The target was a DUF4286 family protein.

Target sequence: MARFIQMIQTNCKDKAREAEFNEWYNKVHLPDIMETPGFLGATRYEIVLPATGEAKFLAIYEIEADDLEAARKALSENMARKRAAGRFSDLVEIVPPSKAYREISSYRVTGGCRK

Starting minibinder sequence: SPEERMKRGVRAQLNRYLNYILKELAKQGIKEPTKKQLRAYFAEVLKDVELFYSDKGIKFFKKEQEKVVKKAN

Predicted starting complex, target first:
């Protein structure tokens, strides 16, 4: 069993509807993705220093699996079901690259350093 | 129309992926990619497209992608 992240970068196609795009992604798309076996959680980020050609949003998906490709296939199958159920937005622009990384070390500040 | 907006969006997305793929291959010294090289990249790209696009959008993306691949050596 190993841990991975998958990164996905996006923009909203229509700046005037960005709140709608974020609402959909946060409240519909992320929970739907998390129904996939092996997906532990996700965090979305907004770029701090905007730059031309760079995505405004980054999603980091946390995955625990013996086989990353099997987890990605399960995601594809889950997304096919969600897509058939009409749960997708037409506002998404995908910005390459999308990369996966295997966790090789982890460190956290324990004991309530949330100031 | 809704269908024409979808097709324009798909073509724009495809062009963004193609520009990225060509840049990556150029870093490897490949200036004229083969059909096989392009198909390998597009297979990974389709996993991203499947996260976000409708069935119609995916079908149209695949159709447009094959036009690009057919032009390669």
């Amino acid at each position: 069993m190993a841990r991975f992240i998958q990164m996905i970068q996006t923009n909203c196609k229509d700046k005037a509807r960005e709140a709608e795009f974020n609402e959909w992604y946060n409240k519909v798309h992320l929970p739907d993705i998390m129904e996939t076996p092996g997906f532990l959680g996700a965090t979305r980020y907004e770029i701090v220093l905007p730059a031309t050609g760079e995505a405004k949003f980054l999603a980091i998906y946390e995955i625990e699996a013996d086989d990353l490709e099997a987890a990605r296939k399960a995601l594809s199958e889950n997304m096919a079901r969600k897509r058939a159920a009409g749960r997708f937005s037409d506002l998404v622009e995908i910005v390459p690259p999308s990369k996966a990384y295997r966790e090789i070390s982890s460190y956290r500040v324990t004991g309530g350093c949330r100031k | 129309s809704p269908e024409e907006r979808m097709k324009r969006g798909v073509r724009a997305q495809l062009n963004r992926y193609l520009n990225y793929i060509l840049k990556e291959l150029a870093k490897q010294g490949i200036k004229e990619p083969t059909k096989k090289q392009l198909r390998a990249y597009f297979a990974e790209v389709l996993k991203d497209v499947e996260l976000f696009y409708s069935d119609k959008g995916i079908k149209f993306f695949k159709k447009e992608q094959e036009k690009v691949v057919k032009k390669a050596n």

Every structure and binding outcome here came from prediction, and none was measured.

Step 1 made the binder mutations Y20L and E50Q. Y20, in helix 1, had rested on target P96 and P97, while E50, in helix 2, hydrogen-bonded to target S76 and, through its backbone, R83. The variant was predicted to perform worse than the parent sequence. Both replacements kept those contacts, but binder Y17 lost target I94. Leucine may have covered the prolines less well than a flat ring.

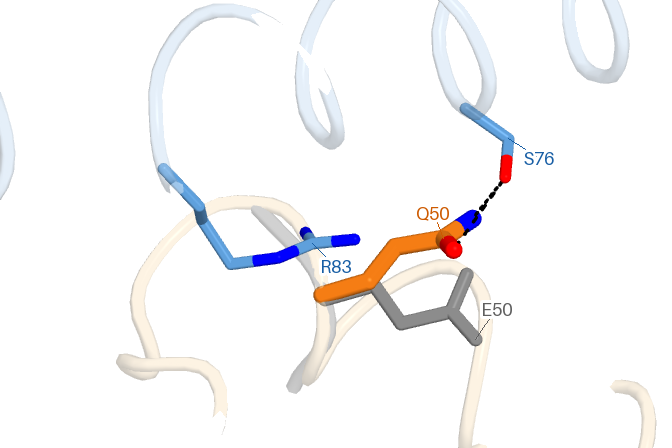
E50Q beside target S76 and R83, with the old side chain gray, the new one orange and target residues blue. Only one of the repeated predictions is pictured each time, with dashes for its possible hydrogen bonds; the text follows the consensus of the predictions, so the two can differ.

Step 2 paired L51V with S54W. L51, in helix 2, had touched target I8, L75 and M79, with a backbone hydrogen bond to H29; loop residue S54 only grazed target R83 and F88. Per the model, affinity probably did not change, and neither mutation was kept. V51 lost target I8 while W54 reached G86 and F88, so a loss and a gain may have cancelled.

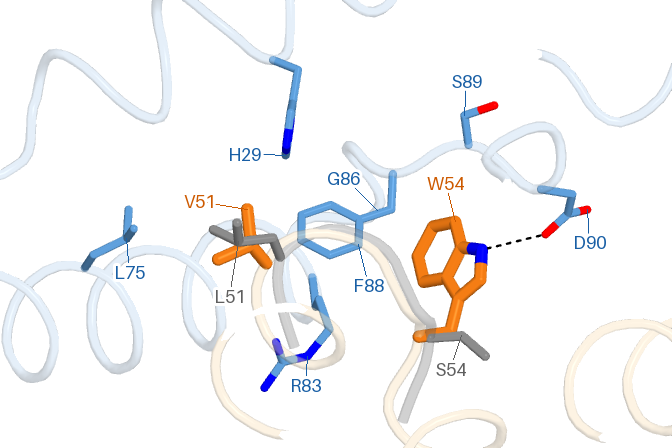
L51V and S54W with target H29, L75, G86 and F88.

Step 3 introduced R16I and Y17W in helix 1. R16 had lain along target E93, V95 and P96, salt-bridging E93, and Y17 had covered target I94 and P96. Predicted binding was weaker than that of the parent sequence. I16 gave up the salt bridge and V95, and W17 found no new partner for its extra bulk. Either could have been responsible.

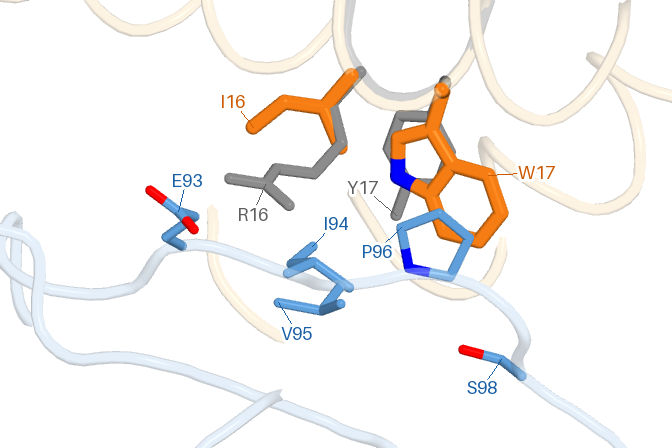
R16I and Y17W with target E93, I94, V95 and P96.

Step 4 combined Y53R and D55K. Loop residue Y53 had lightly brushed target K13, R83, F88, V92 and I94, and D55, in helix 3, formed a salt bridge with R83. The variant fared far worse than the parent sequence in the prediction. No reliable complex emerged, plausibly because both mutations brought positive charge near target R83.

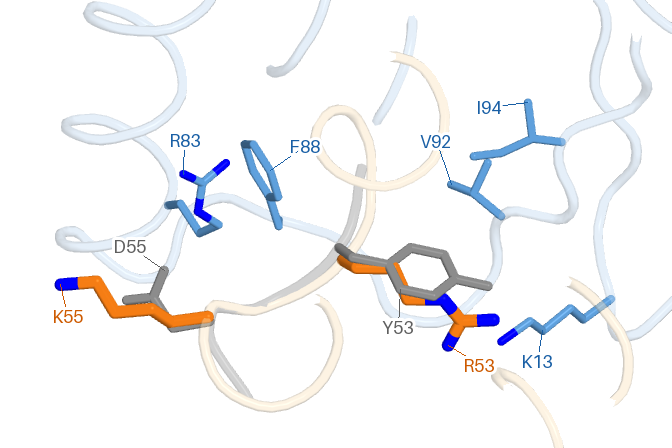
Y53R and D55K overlaid on the earlier pose, near target K13, R83 and F88.

Step 5 tried N15D in helix 1 and A40E in helix 2, where neither original residue touched the target consistently. Modelled affinity stayed about the same, and the parent sequence was retained. The new acidic side chains also stayed clear of the target, which probably explained the indifference.

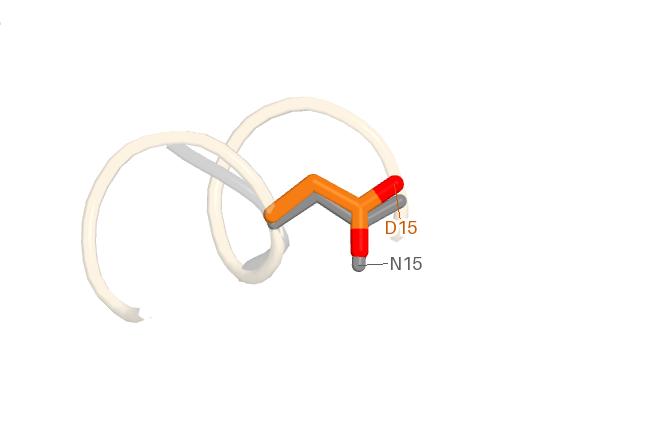
N15D, with no target residue close enough to draw.

Step 6 made D48I and L51Y in helix 2. D48 had touched target I94 and hydrogen-bonded to S98, and L51 sat against target I8, L75 and M79. Binding was predicted to be far weaker than that of the parent sequence. The model could not place the binder with confidence. Isoleucine could not supply the side-chain hydrogen bond, and tyrosine may have crowded the leucine's site.

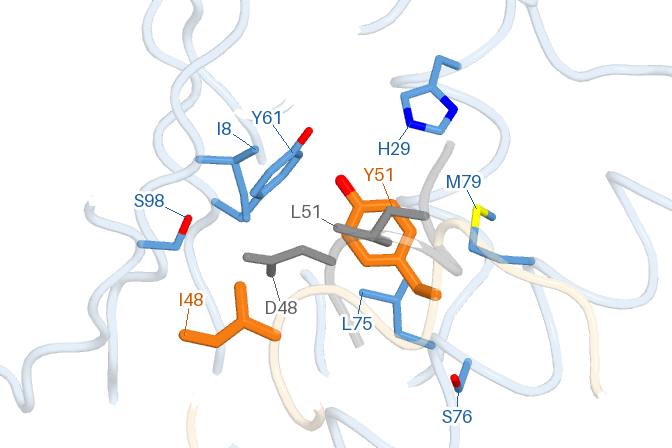
D48I and L51Y with target I8, L75, M79 and S98.

Step 7 paired G9D with Y17F in helix 1. G9 had scarcely reached target K13, and Y17 lay on target I94 and P96. The variant was predicted to outperform the parent sequence, and both mutations were carried forward. D9 formed a salt bridge with target K13, while F17 kept the ring contacts without a hydroxyl. The new charge pair was a likely contributor, though it was not tested alone.

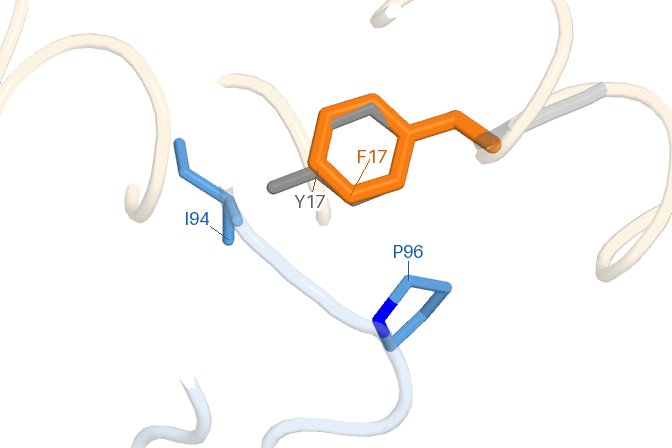
Y17F against target I94 and P96.

Step 8 introduced F17L and F52L. F17 had covered target I94 and P96, and F52, in helix 2, nestled among target I8, T10, Y25, H29, V92 and I94. Per the model, affinity probably fell sharply, and no dependable pose remained. Leucine preserved the hydrophobic character, suggesting that ring size or shape mattered at one or both sites.

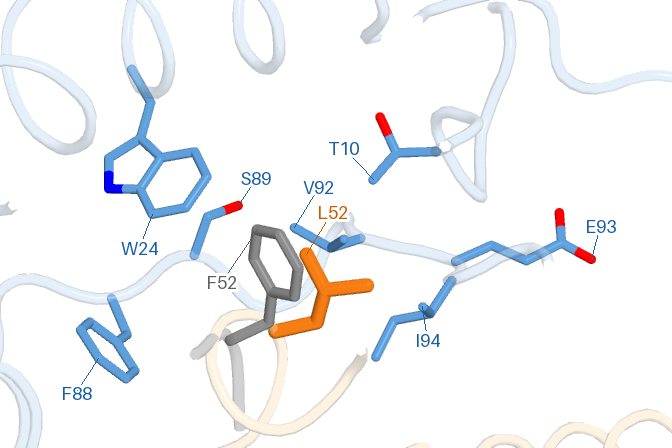
F52L overlaid on the earlier pose, near target T10, W24, V92 and I94.

Step 9 combined Y53G and K70A. The backbone of Y53 had hydrogen-bonded to target R83, whereas K70, in helix 3, had no regular partner on the target. Predicted binding was much weaker than that of the parent sequence, with no trustworthy placement. Glycine may have loosened the loop immediately after binder F52.

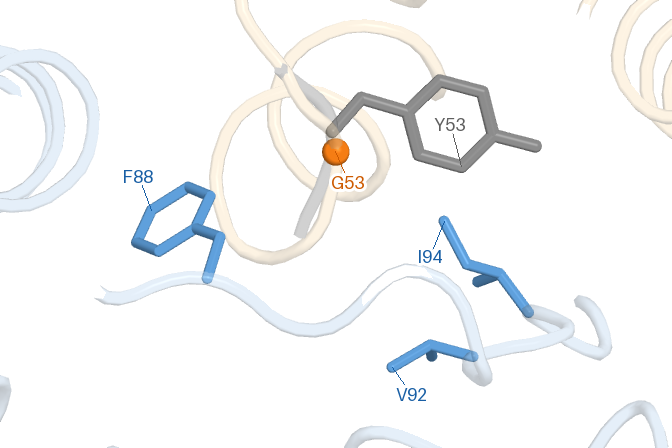
Y53G overlaid on the earlier pose, near target F88, V92 and I94.

Step 10 made D55N and I58Q in helix 3. Both original residues had leaned on target R83, with D55 also forming a salt bridge. In the model, the variant performed worse than the parent sequence. N55 offered only a neutral hydrogen bond and Q58 hardly reached the arginine, suggesting that R83 was better served by an opposite charge and a nonpolar neighbor.

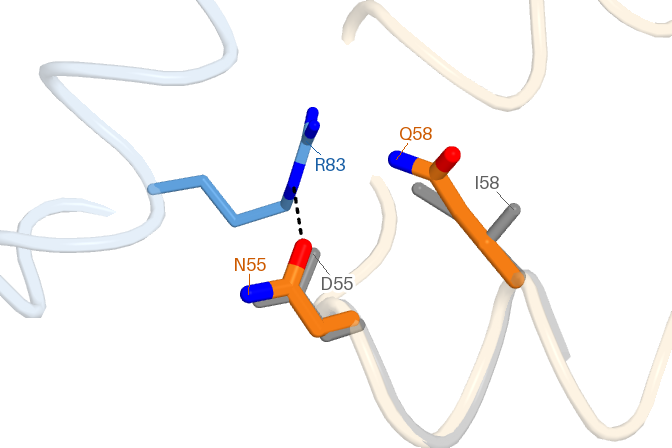
D55N and I58Q beside target R83.

Step 11 paired R16I with F52H. R16 had touched target P96 and salt-bridged E93, and F52 filled the pocket around target I8, Y25 and V92. The mutations probably lowered affinity greatly, according to the model, which found no convincing pose. A smaller, polar ring likely suited that mostly hydrophobic pocket poorly, although R16I could have contributed.

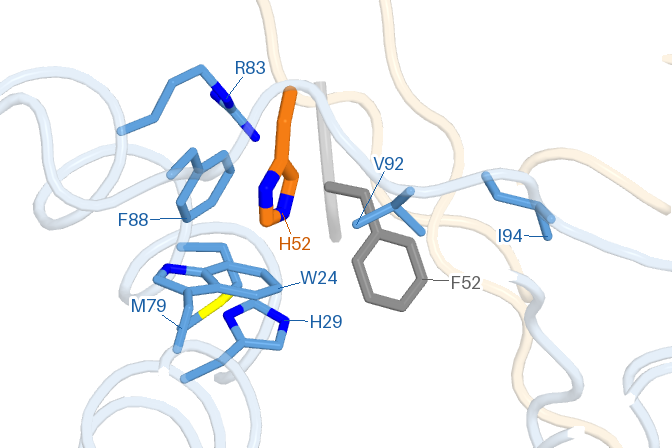
F52H overlaid on the earlier pose, near target W24, H29, V92 and I94.

Step 12 introduced F17Y and L51I. F17 had rested on target I94 and P96, and L51 on target I8, L75 and M79. Computed binding was far weaker than that of the parent sequence, and the pose was uncertain. Tyrosine had been accommodated in the starting design, so suspicion fell on L51I. Yet valine, also β-branched, had been tolerated in step 2, leaving the size of the loss unexplained.

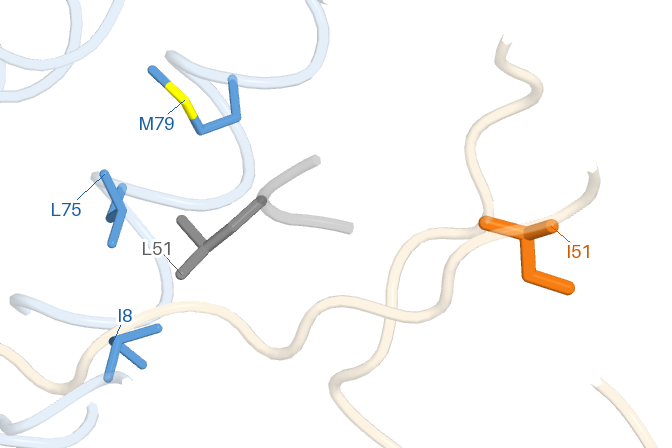
L51I overlaid on the earlier pose, near target I8, L75 and M79.

Step 13 combined R16I and K70A. R16 had contacted target E93 and P96, with a salt bridge to the former, while K70 made no lasting contact. The variant was predicted to perform better and became the parent sequence. I16 kept both contacts without the salt bridge, and binder Y53 settled onto target I94. The salt bridge thus appeared dispensable, and the earlier losses involving these mutations pointed more toward Y17W, Y53G and F52H.

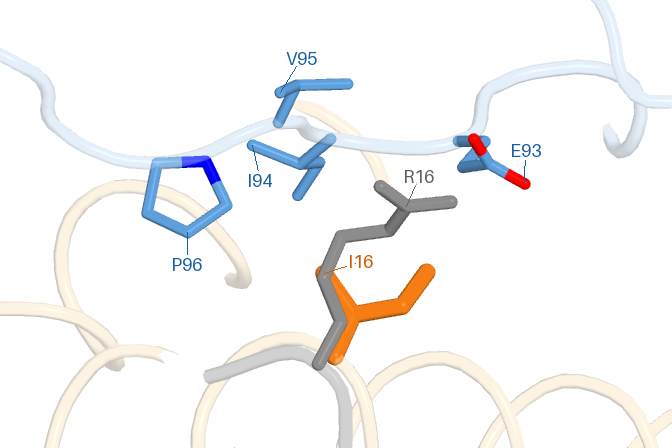
R16I with target E93, I94, V95 and P96.

Step 14 made Y20R and F52I. Y20 had covered target P96 and P97, and the pocket around F52 now included target W24. Modelled affinity dropped steeply, and the binder had no well-defined position. Isoleucine probably could not fill the pocket as a phenyl ring did, though the loss of the ring over the prolines may also have mattered.

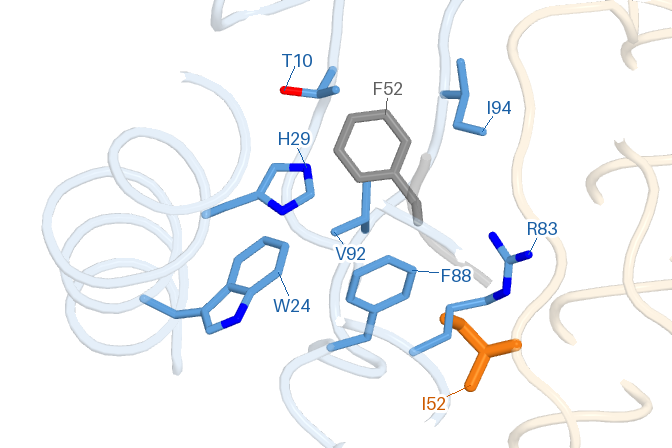
F52I overlaid on the earlier pose, near target T10, W24, H29 and I94.

Step 15 paired F17D with K31T. F17 had lain on target I94 and P96, and loop residue K31 had no stable contact. Binding was predicted to be much weaker than that of the parent sequence. D17 only skimmed those residues, T31 stayed clear, and binder L51 lost its backbone bond to target H29. A short, charged side chain was probably a poor match for this nonpolar patch.

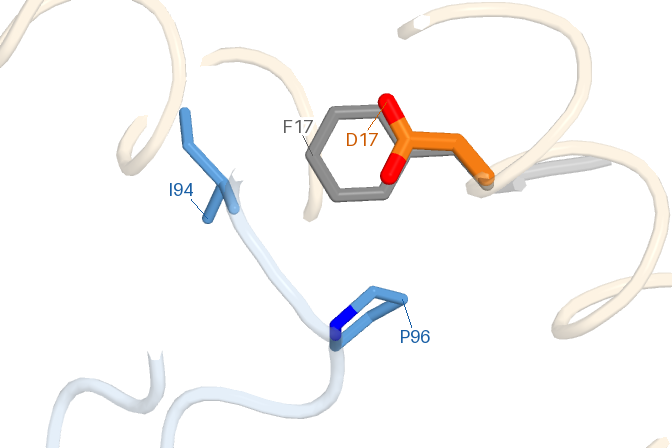
F17D beside target I94 and P96.

Step 16 introduced F60E and Q65M in helix 3, at positions that had not steadily touched the target. The variant did better than the parent sequence in the prediction, and both mutations were kept. Neither new residue engaged the target, but binder F52 gained a backbone-to-backbone hydrogen bond with target S89, and binder S54 met target F88. Meanwhile, binder L51 lost target H29 and M79, and binder Y53 lost target I94. The benefit was presumably indirect, and the contacts did not establish its cause.

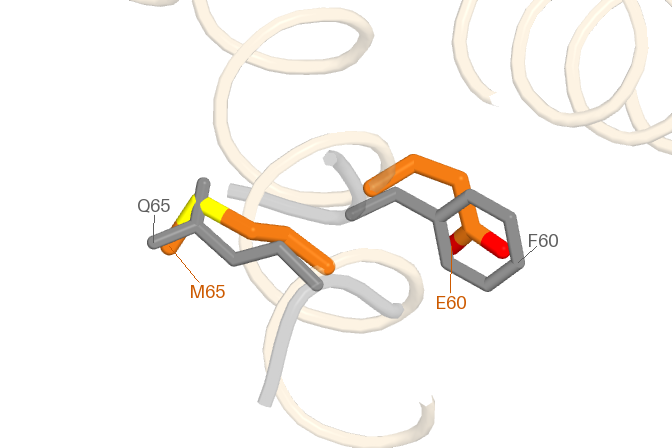
F60E and Q65M, with no target residue close enough to draw.

Step 17 combined E50L and L51F. The backbone of E50 had bonded to target R83, and L51 touched target I8 and L75. Per the model, affinity probably decreased greatly. F51 kept both partners, but L50 lost the bond, binder F52 lost target T10 and W24, and binder I16 lost target P96. The larger ring may have displaced its neighbor from the pocket.

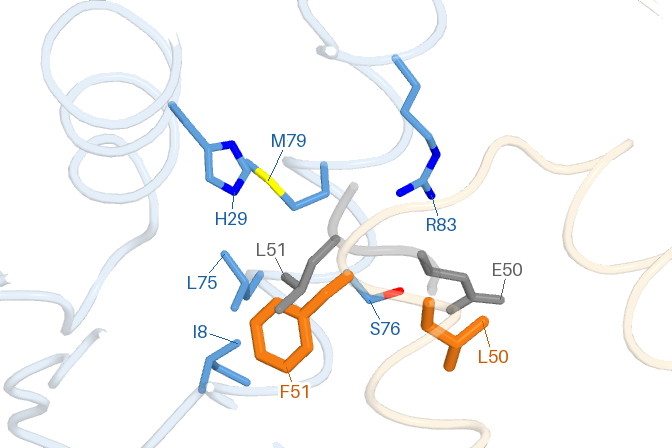
E50L and L51F with target I8, L75, S76 and R83.

Step 18 made F17W and I58W. F17 had covered target I94 and P96, and I58 leaned on target R83. Predicted binding was far weaker than that of the parent sequence. W17 added a hydrogen bond to the target I94 backbone, but W58 scarcely met R83. Binder D48, L51 and F52 lost target I94, I8 and T10, respectively, while gaining or keeping other contacts, so the added bulk may have shifted helix 2.

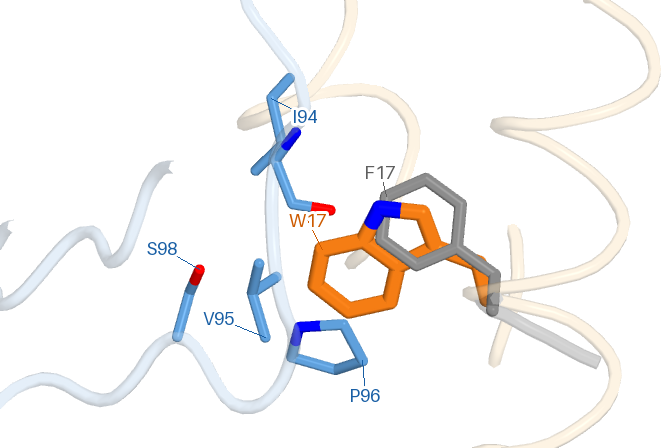
F17W with target I94, V95, P96 and S98.

The best design overall came from step 16 and carried G9D, R16I, Y17F, F60E, Q65M and K70A. Its modelled interface was confident, and it was predicted to bind far better than the starting design.

Final sequence: SPEERMKRDVRAQLNIFLNYILKELAKQGIKEPTKKQLRAYFAEVLKDVELFYSDKGIKEFKKEMEKVVAKAN

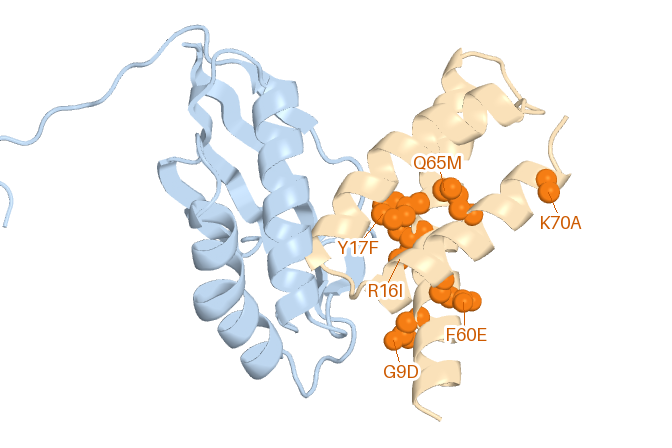
The final complex, with the target pale blue, the binder pale orange and side chains that differ from the start as orange spheres.

The predictions favored a hydrophobic center, with binder F52 in the pocket formed by target I8, T10, W24, Y25, H29, V92 and I94, and binder L51 against target I8 and L75. In helix 1, they favored F17 and Y20 over the target's I94, P96 and P97, with isoleucine sufficing at position 16. Binder Q13, never varied, hydrogen-bonded to the target I94 backbone. Around this center, the favored design used acidic side chains: D9 for target K13, D48 for target S98, and D55, supported by nonpolar I58, for target R83.

Because mutations came in pairs, individual preferences remained inferences. The predictions argued against replacing F52, putting isoleucine or an aromatic ring at position 51, or using tryptophan, leucine or aspartate at position 17. They also disfavored glycine at position 53 and positive charge facing target R83.